Fitting a helical minibinder to UPF0311 protein KKE02_02990

The chemical problem at this site is that charged and greasy groups lie side by side. Arginines and acidic residues interrupt patches of leucine, valine and proline, and a binder that covers the surface must repay any polar group it strips of water. The target is UPF0311 protein KKE02_02990 from Alphaproteobacteria, or possibly one domain of it. Nothing here is measured: structures and binding effects alike are computational predictions.

Target sequence: MTTETTPFLIFECSIGKPVSLGDAGQGARRMIPITGGTFTGEIAGRILGDGADWQFVLPDGTIELSAHYILETEDGARIEVNSDGLRAGAPEVLEALARGESLSPDQYYFRTAMRFRTGAAKYAHLNRQLYVARGARAPAGVRLEVFRVL

Starting binder, 93 residues: SNERMEKIIKRLMELVAENPDDAQFWEYLQEALYEYAYKAKTKEEFAEVMKDLIDIYEEVAKEGGSEELEEFFEEEVEQLKEDFKKRKERLKQ

The predicted pose of the binder on its target:
């Protein structure tokens, strides 16, 4: 089993400041607002600003992610996104920032399993395919490279 | 070590003050504060951690800081205190 080597889509997500919900026993619960953005690739459009990423910050700095949001294509179709994953390697990232270094996606693990759902006939093939995404920090928020699982 | 994480926290406070619209720096700061405070297991250790965090914040604030950082840090300190109390209460049960 493999993935494609070229992204199916690239997301540029805008996000807001974290909203803390407190330590829920397993870790700190927080919500990251998804405030908008764009996506490009085989399909293009915008990310709607009504979504969120519901996270646990674990005691070792590992982040469990569960994001739910909506895409709107240039031709007006709407696609629901569910994305669950992990971001690990925060100490190495934090040390690089402390030294004033540029960050590389290879310096940390940021991976999600992603699913789409849509009622738009033109994009119904998305309902029958699984995806993975590689995340990276970007100045405006989060960049996601989305790959079809083959 | 504590010294390593304290340097990271100080740098993140500077980054959020300089780049308040970069939401990921706020995420990283929150993560670092939680991880640093979580290691304290006793009231004495926690008091020391809180003192150290406040000292770091005051150093940053004297060199510039920001109103957003001040508000965030005050809220986070209160949350960390509440979290510590909950952890100790859970251990009694």
């Amino acid at each position: 089993m493999t993935t494609e080597t070229t992204p199916f889509l690239i997301f540029e997500c805008s996000i807001g400041k974290p909203v803390s919900l407190g330590d829920a026993g397993q870790g700190a619960r927080r919500m990251i607002p998804i405030t908008g953005g764009t996506f490009t690739g085989e399909i293009a459009g915008r990310i709607l600003g009504d979504g969120a990423d519901w996270q646990f910050v674990l005691p070792d700095g590992t982040i469990e992610l569960s994001a739910h949001y909506i895409l709107e294509t240039e031709d007006g179709a709407r696609i629901e996104v569910n994305s669950d994953g992990l971001r690990a390697g925060a100490p190495e990232v934090l040390e690089a920032l402390a030294r004033g270094e540029s960050l590389s996606p290879d310096q940390y693990y940021f991976r999600t399993a992603m699913r789409f759902r849509t009622g738009a006939a033109k994009y119904a093939h998305l309902n029958r395919q699984l995806y993975v995404a590689r995340g990276a920090r970007a100045p405006a928020g989060v960049r996601l490279e989305v790959f079809r699982v083959l | 070590s504590n010294e390593r994480m304290e340097k990271i926290i100080k740098r993140l406070m500077e980054l959020v003050a300089e780049n308040p619209d970069d939401a990921q720096f706020w995420e990283y700061l929150q993560e670092a504060l939680y991880e640093y405070a979580y290691k304290a297991k006793t009231k004495e250790e926690f008091a020391e951690v809180m003192k150290d965090l406040i000292d770091i914040y005051e150093e940053v604030a004297k060199e510039g800081g920001s109103e957003e950082l001040e508000e965030f840090f005050e809220e986070e300190v209160e949350q960390l205190k509440e979290d510590f109390k909950k952890r100790k209460e859970r251990l009694k049960q």

The binder's helix 2 lies across the site, reaching target I15, P18, R30, V57, R87 and R137. Helix 1 meets the target helix bearing L94 and A98, and helix 4 meets the loop around target D23. Each design mutates the binder and is compared with the working design, the best so far.

1. Q: Does mutating R to M at position 4, F to Y at 25, Y to H at 34 and R to Y at 90 make a better or a worse predicted binder?

A: A far worse one. In the starting design, binder R4 and R90 form salt bridges with target E95 and D23, F25 rests on target R137, and Y34 hydrogen-bonds to target D23 while covering G27, A28 and V57. The variant cannot be placed reliably. Disturbing all three contacting helices together may be too much, but no single mutation can be blamed.

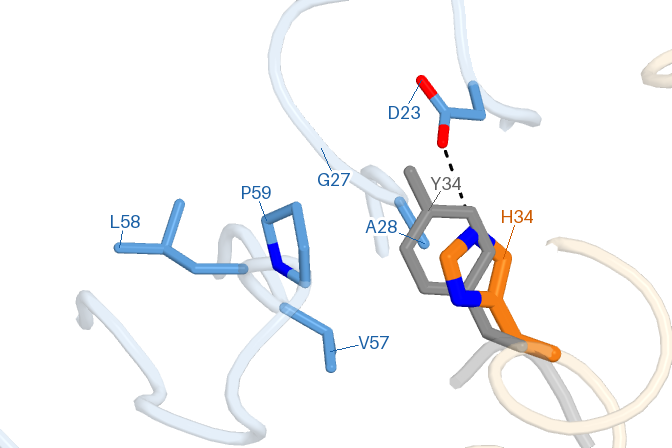
Y to H at binder position 34 near target D23, A28 and V57, with the old side chain gray, the new one orange and target residues blue. In every panel, a dashed line is a polar contact in that particular model; some don't hold up in repeat predictions, and the text doesn't count them.

2. Q: How should R to W at position 11 rank against the working design in predicted binding?

A: Below it. The arginine in helix 1 lies against target A98, which the tryptophan only grazes. Binder R90 also loses its salt bridge to target D23, although other contacts appear. A rigid ring probably fits this spot less well than a flexible chain.

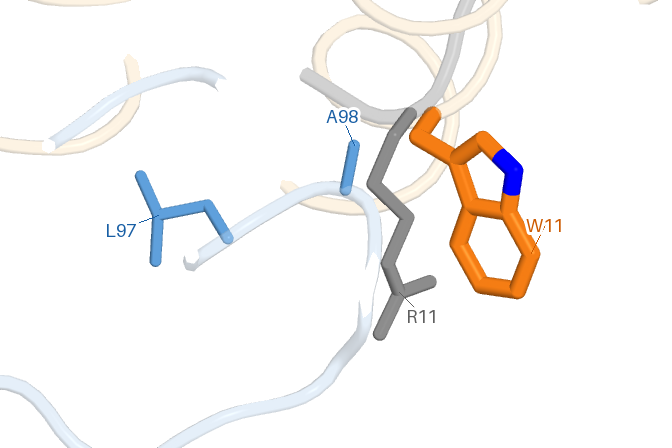
R to W at binder position 11, beside target L97 and A98.

3. Q: Predicted gain, loss or no change from P to D at position 20, D to W at 22, Q to N at 24 and R to Q at 90?

A: A large loss. Binder P20, in a loop, has no lasting target contact, but D22 pairs with target R137, Q24 leans on that arginine, and R90 pairs with target D23. No dependable pose emerges. Removing charge partners at both ends of the site is a plausible cause, as is loosening the loop.

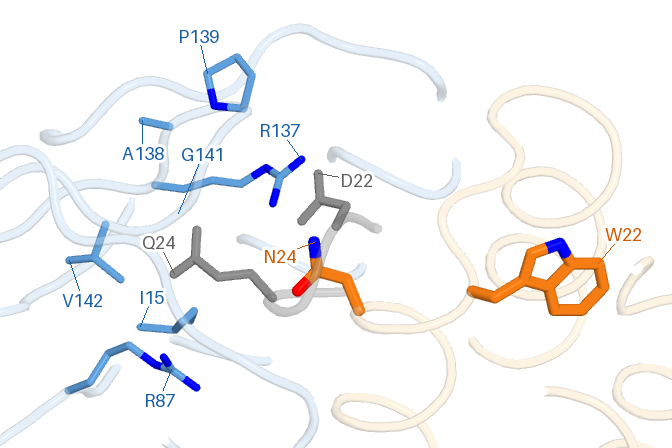
Q to N at binder position 24 and D to W at 22, laid onto the earlier design's pose near target I15, R137 and G141.

4. Q: Is predicted binding impaired by E to Q at position 35 and Y to D at 38?

A: Yes, it is impaired. Both sit in helix 2, and position 35 only skims the target either way. Binder Y38 rests on target P59, which the shorter aspartate hardly reaches. Aromatic rings stack well on proline, so that loss may matter, though the mutations are not separated.

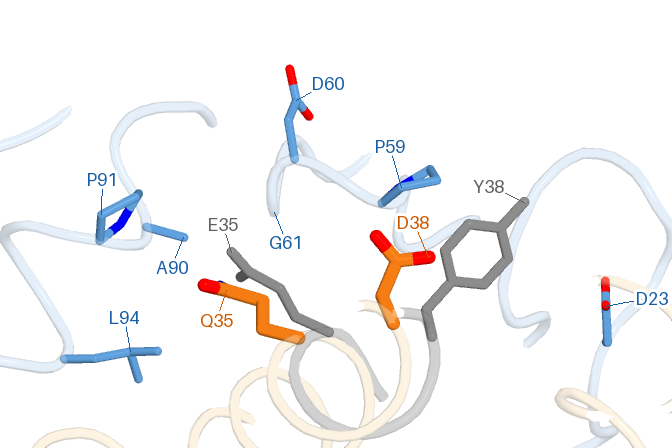
E to Q at binder position 35 and Y to D at 38, near target P59, D60 and G61.

5. Q: Which is predicted to bind more strongly, the working design or its variant with F to E at position 25?

A: The working design. The phenylalanine lies against target R137, and the glutamate forms a salt bridge with it instead. Binder E27 gains one with target R30 too, yet the design falls behind. The new charge apparently does not repay its lost water and the missing ring.

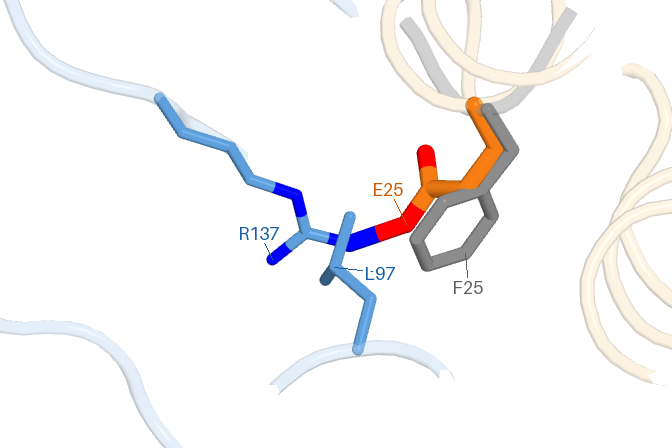
F to E at binder position 25, beside target L97 and R137.

6. Q: Do Q to M at position 24 and A to S at 37 improve predicted binding?

A: No, they weaken it. The methionine keeps the glutamine's contact with target R137 and adds target R87, while position 37 stays off the target. Binder I8, R11 and A23 slip from target E95, A98 and G16, respectively. Serine favors helices less than alanine does, but the contacts do not identify the cause.

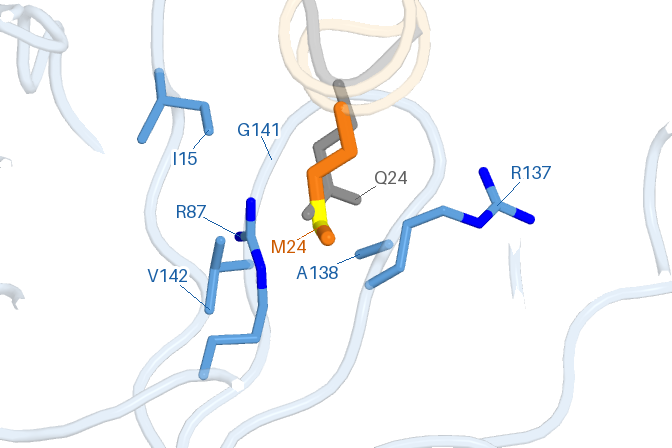
Q to M at binder position 24, near target I15, R87 and R137.

7. Q: Does mutating D to S at position 22, E to N at 31, Y to F at 34 and E to R at 35 make a better or a worse predicted binder?

A: A worse one. Binder S22 trades the salt bridge with target R137 for a hydrogen bond to the target P139 backbone. Binder E31 touches target V57 and I63 and pairs with target R30 and R87, whereas N31 only hydrogen-bonds to R30. Binder F34 lacks the hydroxyl that bonds to target D23, and R35 reaches target P91. The new contacts seem not to cover the losses.

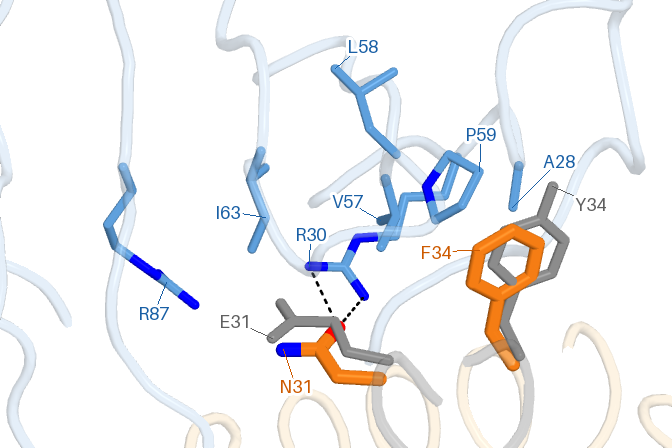
Y to F at binder position 34 and E to N at 31, near target R30, V57 and R87.

8. Q: How should L to N at position 15 with E to A at 27 rank in predicted binding?

A: Above the working design, so both mutations carry forward. In helix 1, a leucine that merely brushes target L97 becomes an asparagine that hydrogen-bonds to the target A98 backbone. Binder A27 keeps the backbone hydrogen bond to target R30, but gives up the glutamate's packing on R30 and I32 and its salt bridge with target R87. Binder Q24 gains contacts with target I15 and A138. A smaller residue may let helix 2 settle better, though either mutation could be responsible.

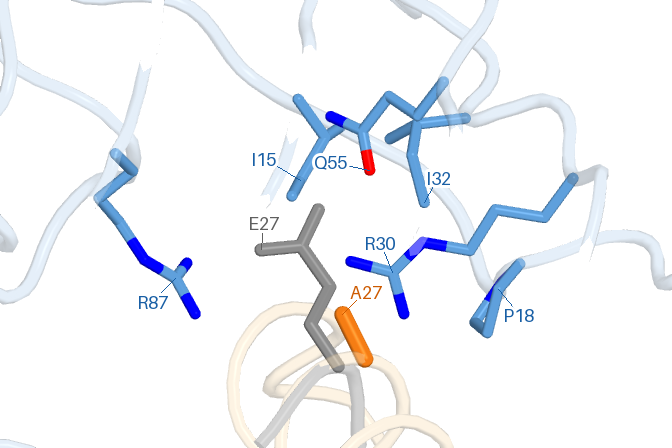
E to A at binder position 27, near target R30, I32 and R87.

9. Q: Predicted gain, loss or no change from Q to V at position 24 and R to N at 90?

A: A loss. Valine still touches target I15, R137 and G141, but cannot make the glutamine's hydrogen bonds to the target backbone at A138 and G141. Binder N90 no longer pairs with target D23. Short side chains may lack the reach these positions need.

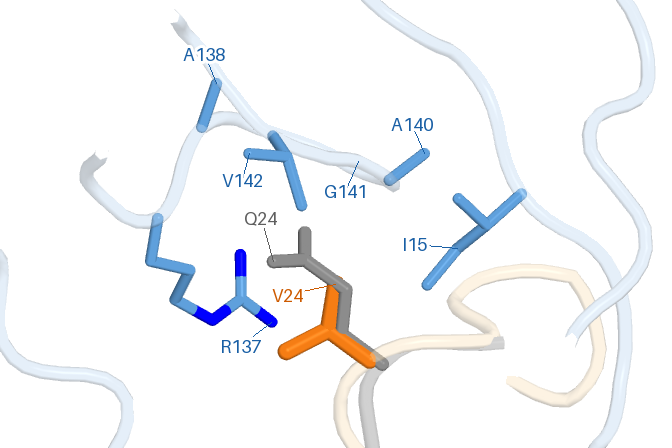
Q to V at binder position 24, near target I15, R137, A138 and G141.

10. Q: Is predicted binding impaired by A to V at position 27 and Q to K at 30?

A: Yes, severely. In the working design, binder A27 and Q30 both hydrogen-bond to target R30, the alanine through its backbone, and Q30 also touches target P18. The variant has no trustworthy pose. Branched valine may crowd the contact, and lysine may be repelled by the arginine.

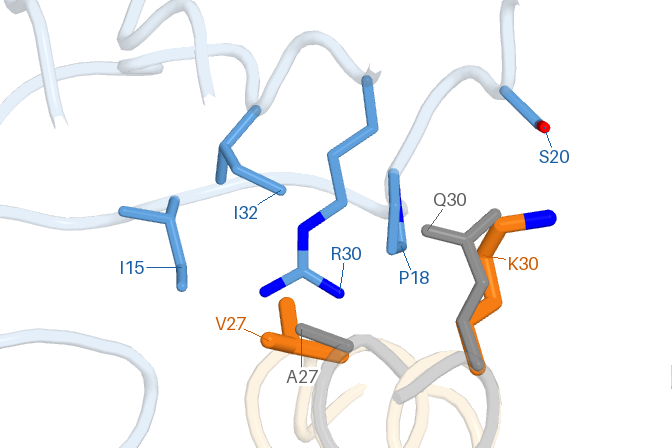
A to V at binder position 27 and Q to K at 30, near target P18, R30 and I32.

11. Q: Which is predicted to bind more strongly, the working design or its variant with A to K at position 23, A to R at 27, E to A at 31 and K to N at 86?

A: The working design, by far. Binder A23 nestles against target I15 and G16, A27 and E31 engage target R30, and K86 hydrogen-bonds to the target D23 backbone. The variant's placement is uncertain. Adding long cations and removing an acid opposite the target's arginines probably causes both crowding and repulsion.

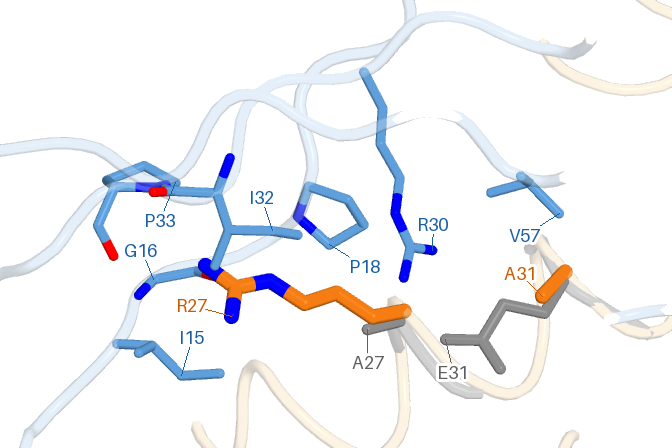
E to A at binder position 31 and A to R at 27, laid onto the earlier design's pose near target P18, R30 and V57.

12. Q: Do N to L at position 15, A to G at 23, Q to M at 24 and A to Q at 27 improve predicted binding?

A: No, it drops. Binder L15 forfeits the hydrogen bond to target A98, and G23 hardly meets target I15 and G16. Binder M24 touches target I15, R137 and V142 but loses the glutamine's backbone bonds. Binder Q27 adds hydrogen bonds to target R30 and R87, yet these do not rescue the combination.

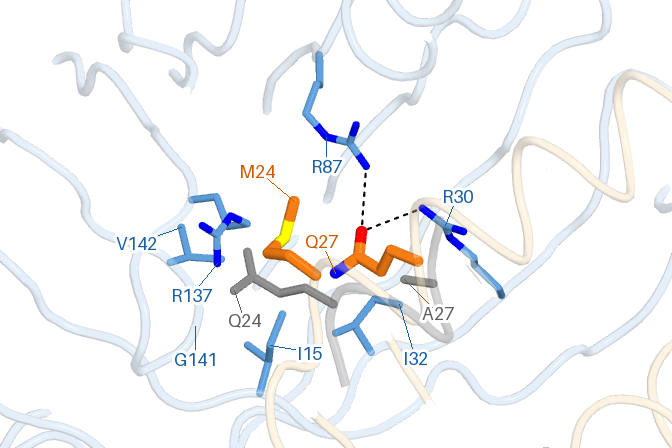
Q to M at binder position 24 and A to Q at 27, near target I15, R30, R87 and R137.

13. Q: Does mutating R to L at position 11, E to D at 35, D to N at 83 and R to K at 90 make a better or a worse predicted binder?

A: A worse one. Binder L11 keeps target A98 and adds R99, while D35 remains marginal. In helix 4, N83 removes an acid close to target D23 but loses the hydrogen bond to its backbone, and K90 fails to keep the salt bridge. A weaker hold on that loop may outweigh the relieved repulsion.

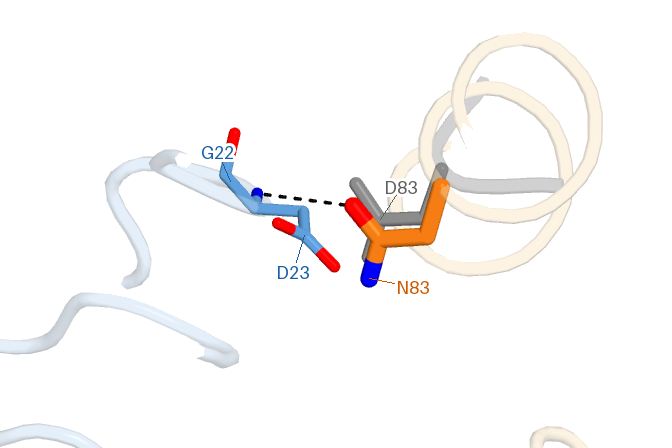
D to N at binder position 83, beside target G22 and D23.

14. Q: How should E to V at position 35 rank in predicted binding?

A: Above the working design, which it replaces. The glutamate skims target P59, D60 and G61; the valine also brushes target V57 and L58. Such light contacts explain little. A reasonable inference is that a small nonpolar group suits this partly greasy edge better than an acid near target D60.

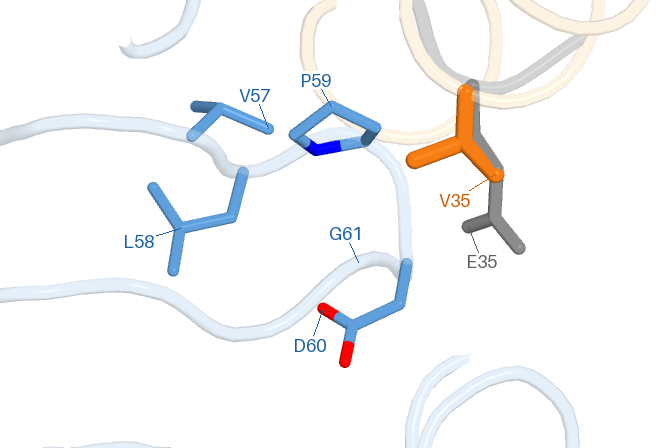
E to V at binder position 35, beside target V57, L58, P59, D60 and G61.

15. Q: Predicted gain, loss or no change from Q to M at position 24 and Q to L at 79?

A: Essentially no change, so the working design stays. Binder M24 loses the hydrogen bond to target A138 but adds R137 to its contacts with I15, G141 and V142. In helix 4, position 79 shifts from target G22 to S20, and binder R87 and R90 lose their salt bridges with target D23. Gains and losses may cancel.

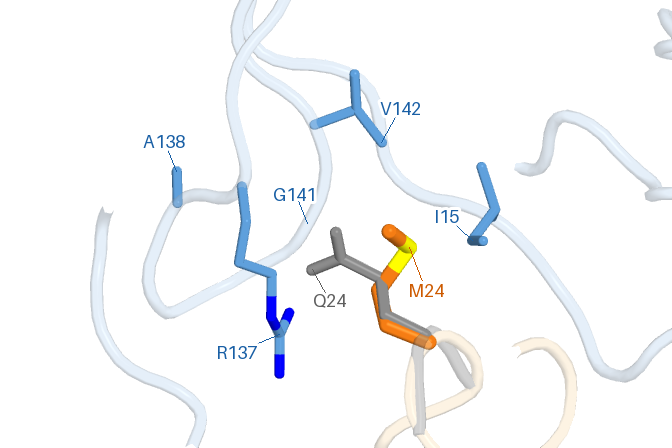
Q to M at binder position 24, near target I15, R137, G141 and V142.

16. Q: Is predicted binding impaired by Q to M at position 24, W to Y at 26, E to T at 31 and K to N at 86?

A: Not at all; it is enhanced, and all four carry forward. Binder M24 again trades its hydrogen bond for packing on target R137, and Y26 covers target K17 and P18 as the tryptophan does. Binder T31 gives up the salt bridges with target R30 and R87, but hydrogen-bonds to R30 and touches target V57 and L94. Binder N86 lets go of the target D23 backbone, while A23, Y34 and F72 gain target K17, L58 and P18, respectively. Smaller side chains may allow closer seating, but the credit belongs to the set.

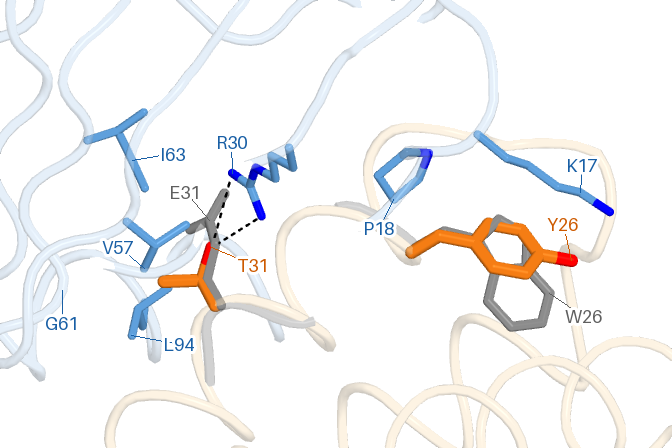
E to T at binder position 31 and W to Y at 26, near target P18, R30, V57 and L94.

Design 16 is the best overall, with a confidently modelled interface and far better predicted binding than the start. It carries N15, M24, Y26, A27, T31, V35 and N86.

Final sequence: SNERMEKIIKRLMENVAENPDDAMFYAYLQTALYVYAYKAKTKEEFAEVMKDLIDIYEEVAKEGGSEELEEFFEEEVEQLKEDFKNRKERLKQ

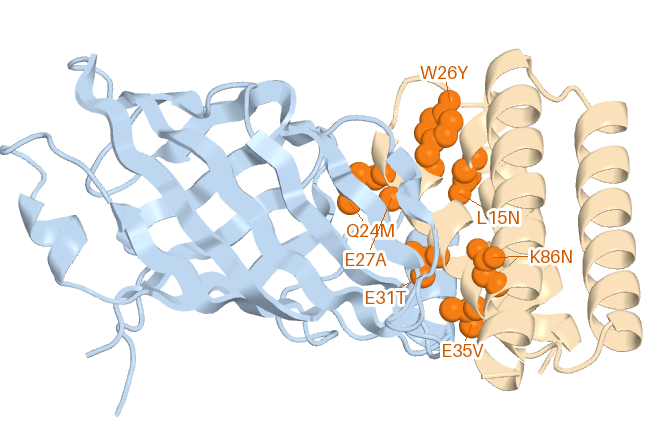
The whole final complex, with the target pale blue, the binder pale orange and side chains that differ from the start as orange spheres.

The predictions favor an interface carried by binder helix 2, with a compact, uncharged face toward target R30: alanine at 27, glutamine at 30 and threonine at 31. They also favor alanine at 23 against target I15, methionine or glutamine at 24, and valine at 35. Aromatic rings belong at binder 25, at 26 over target P18 and at 38 over target P59, with tyrosine at 34 both covering target V57 and bonding to target D23.

Around this center, the favored binder places I8 on target L94, R11 and N15 at target A98, and charge partners at the edges: R4 for target E95, D22 for target R137, and R87 and R90 for target D23. Most of these preferences rest on grouped mutations or modelled contacts, so they are tentative. The predictions argue directly against tryptophan at binder 11 and glutamate at 25 or 35, and less directly against bulk at 27 or positive charge facing target R30. An extra salt bridge is not by itself a sign of a better design.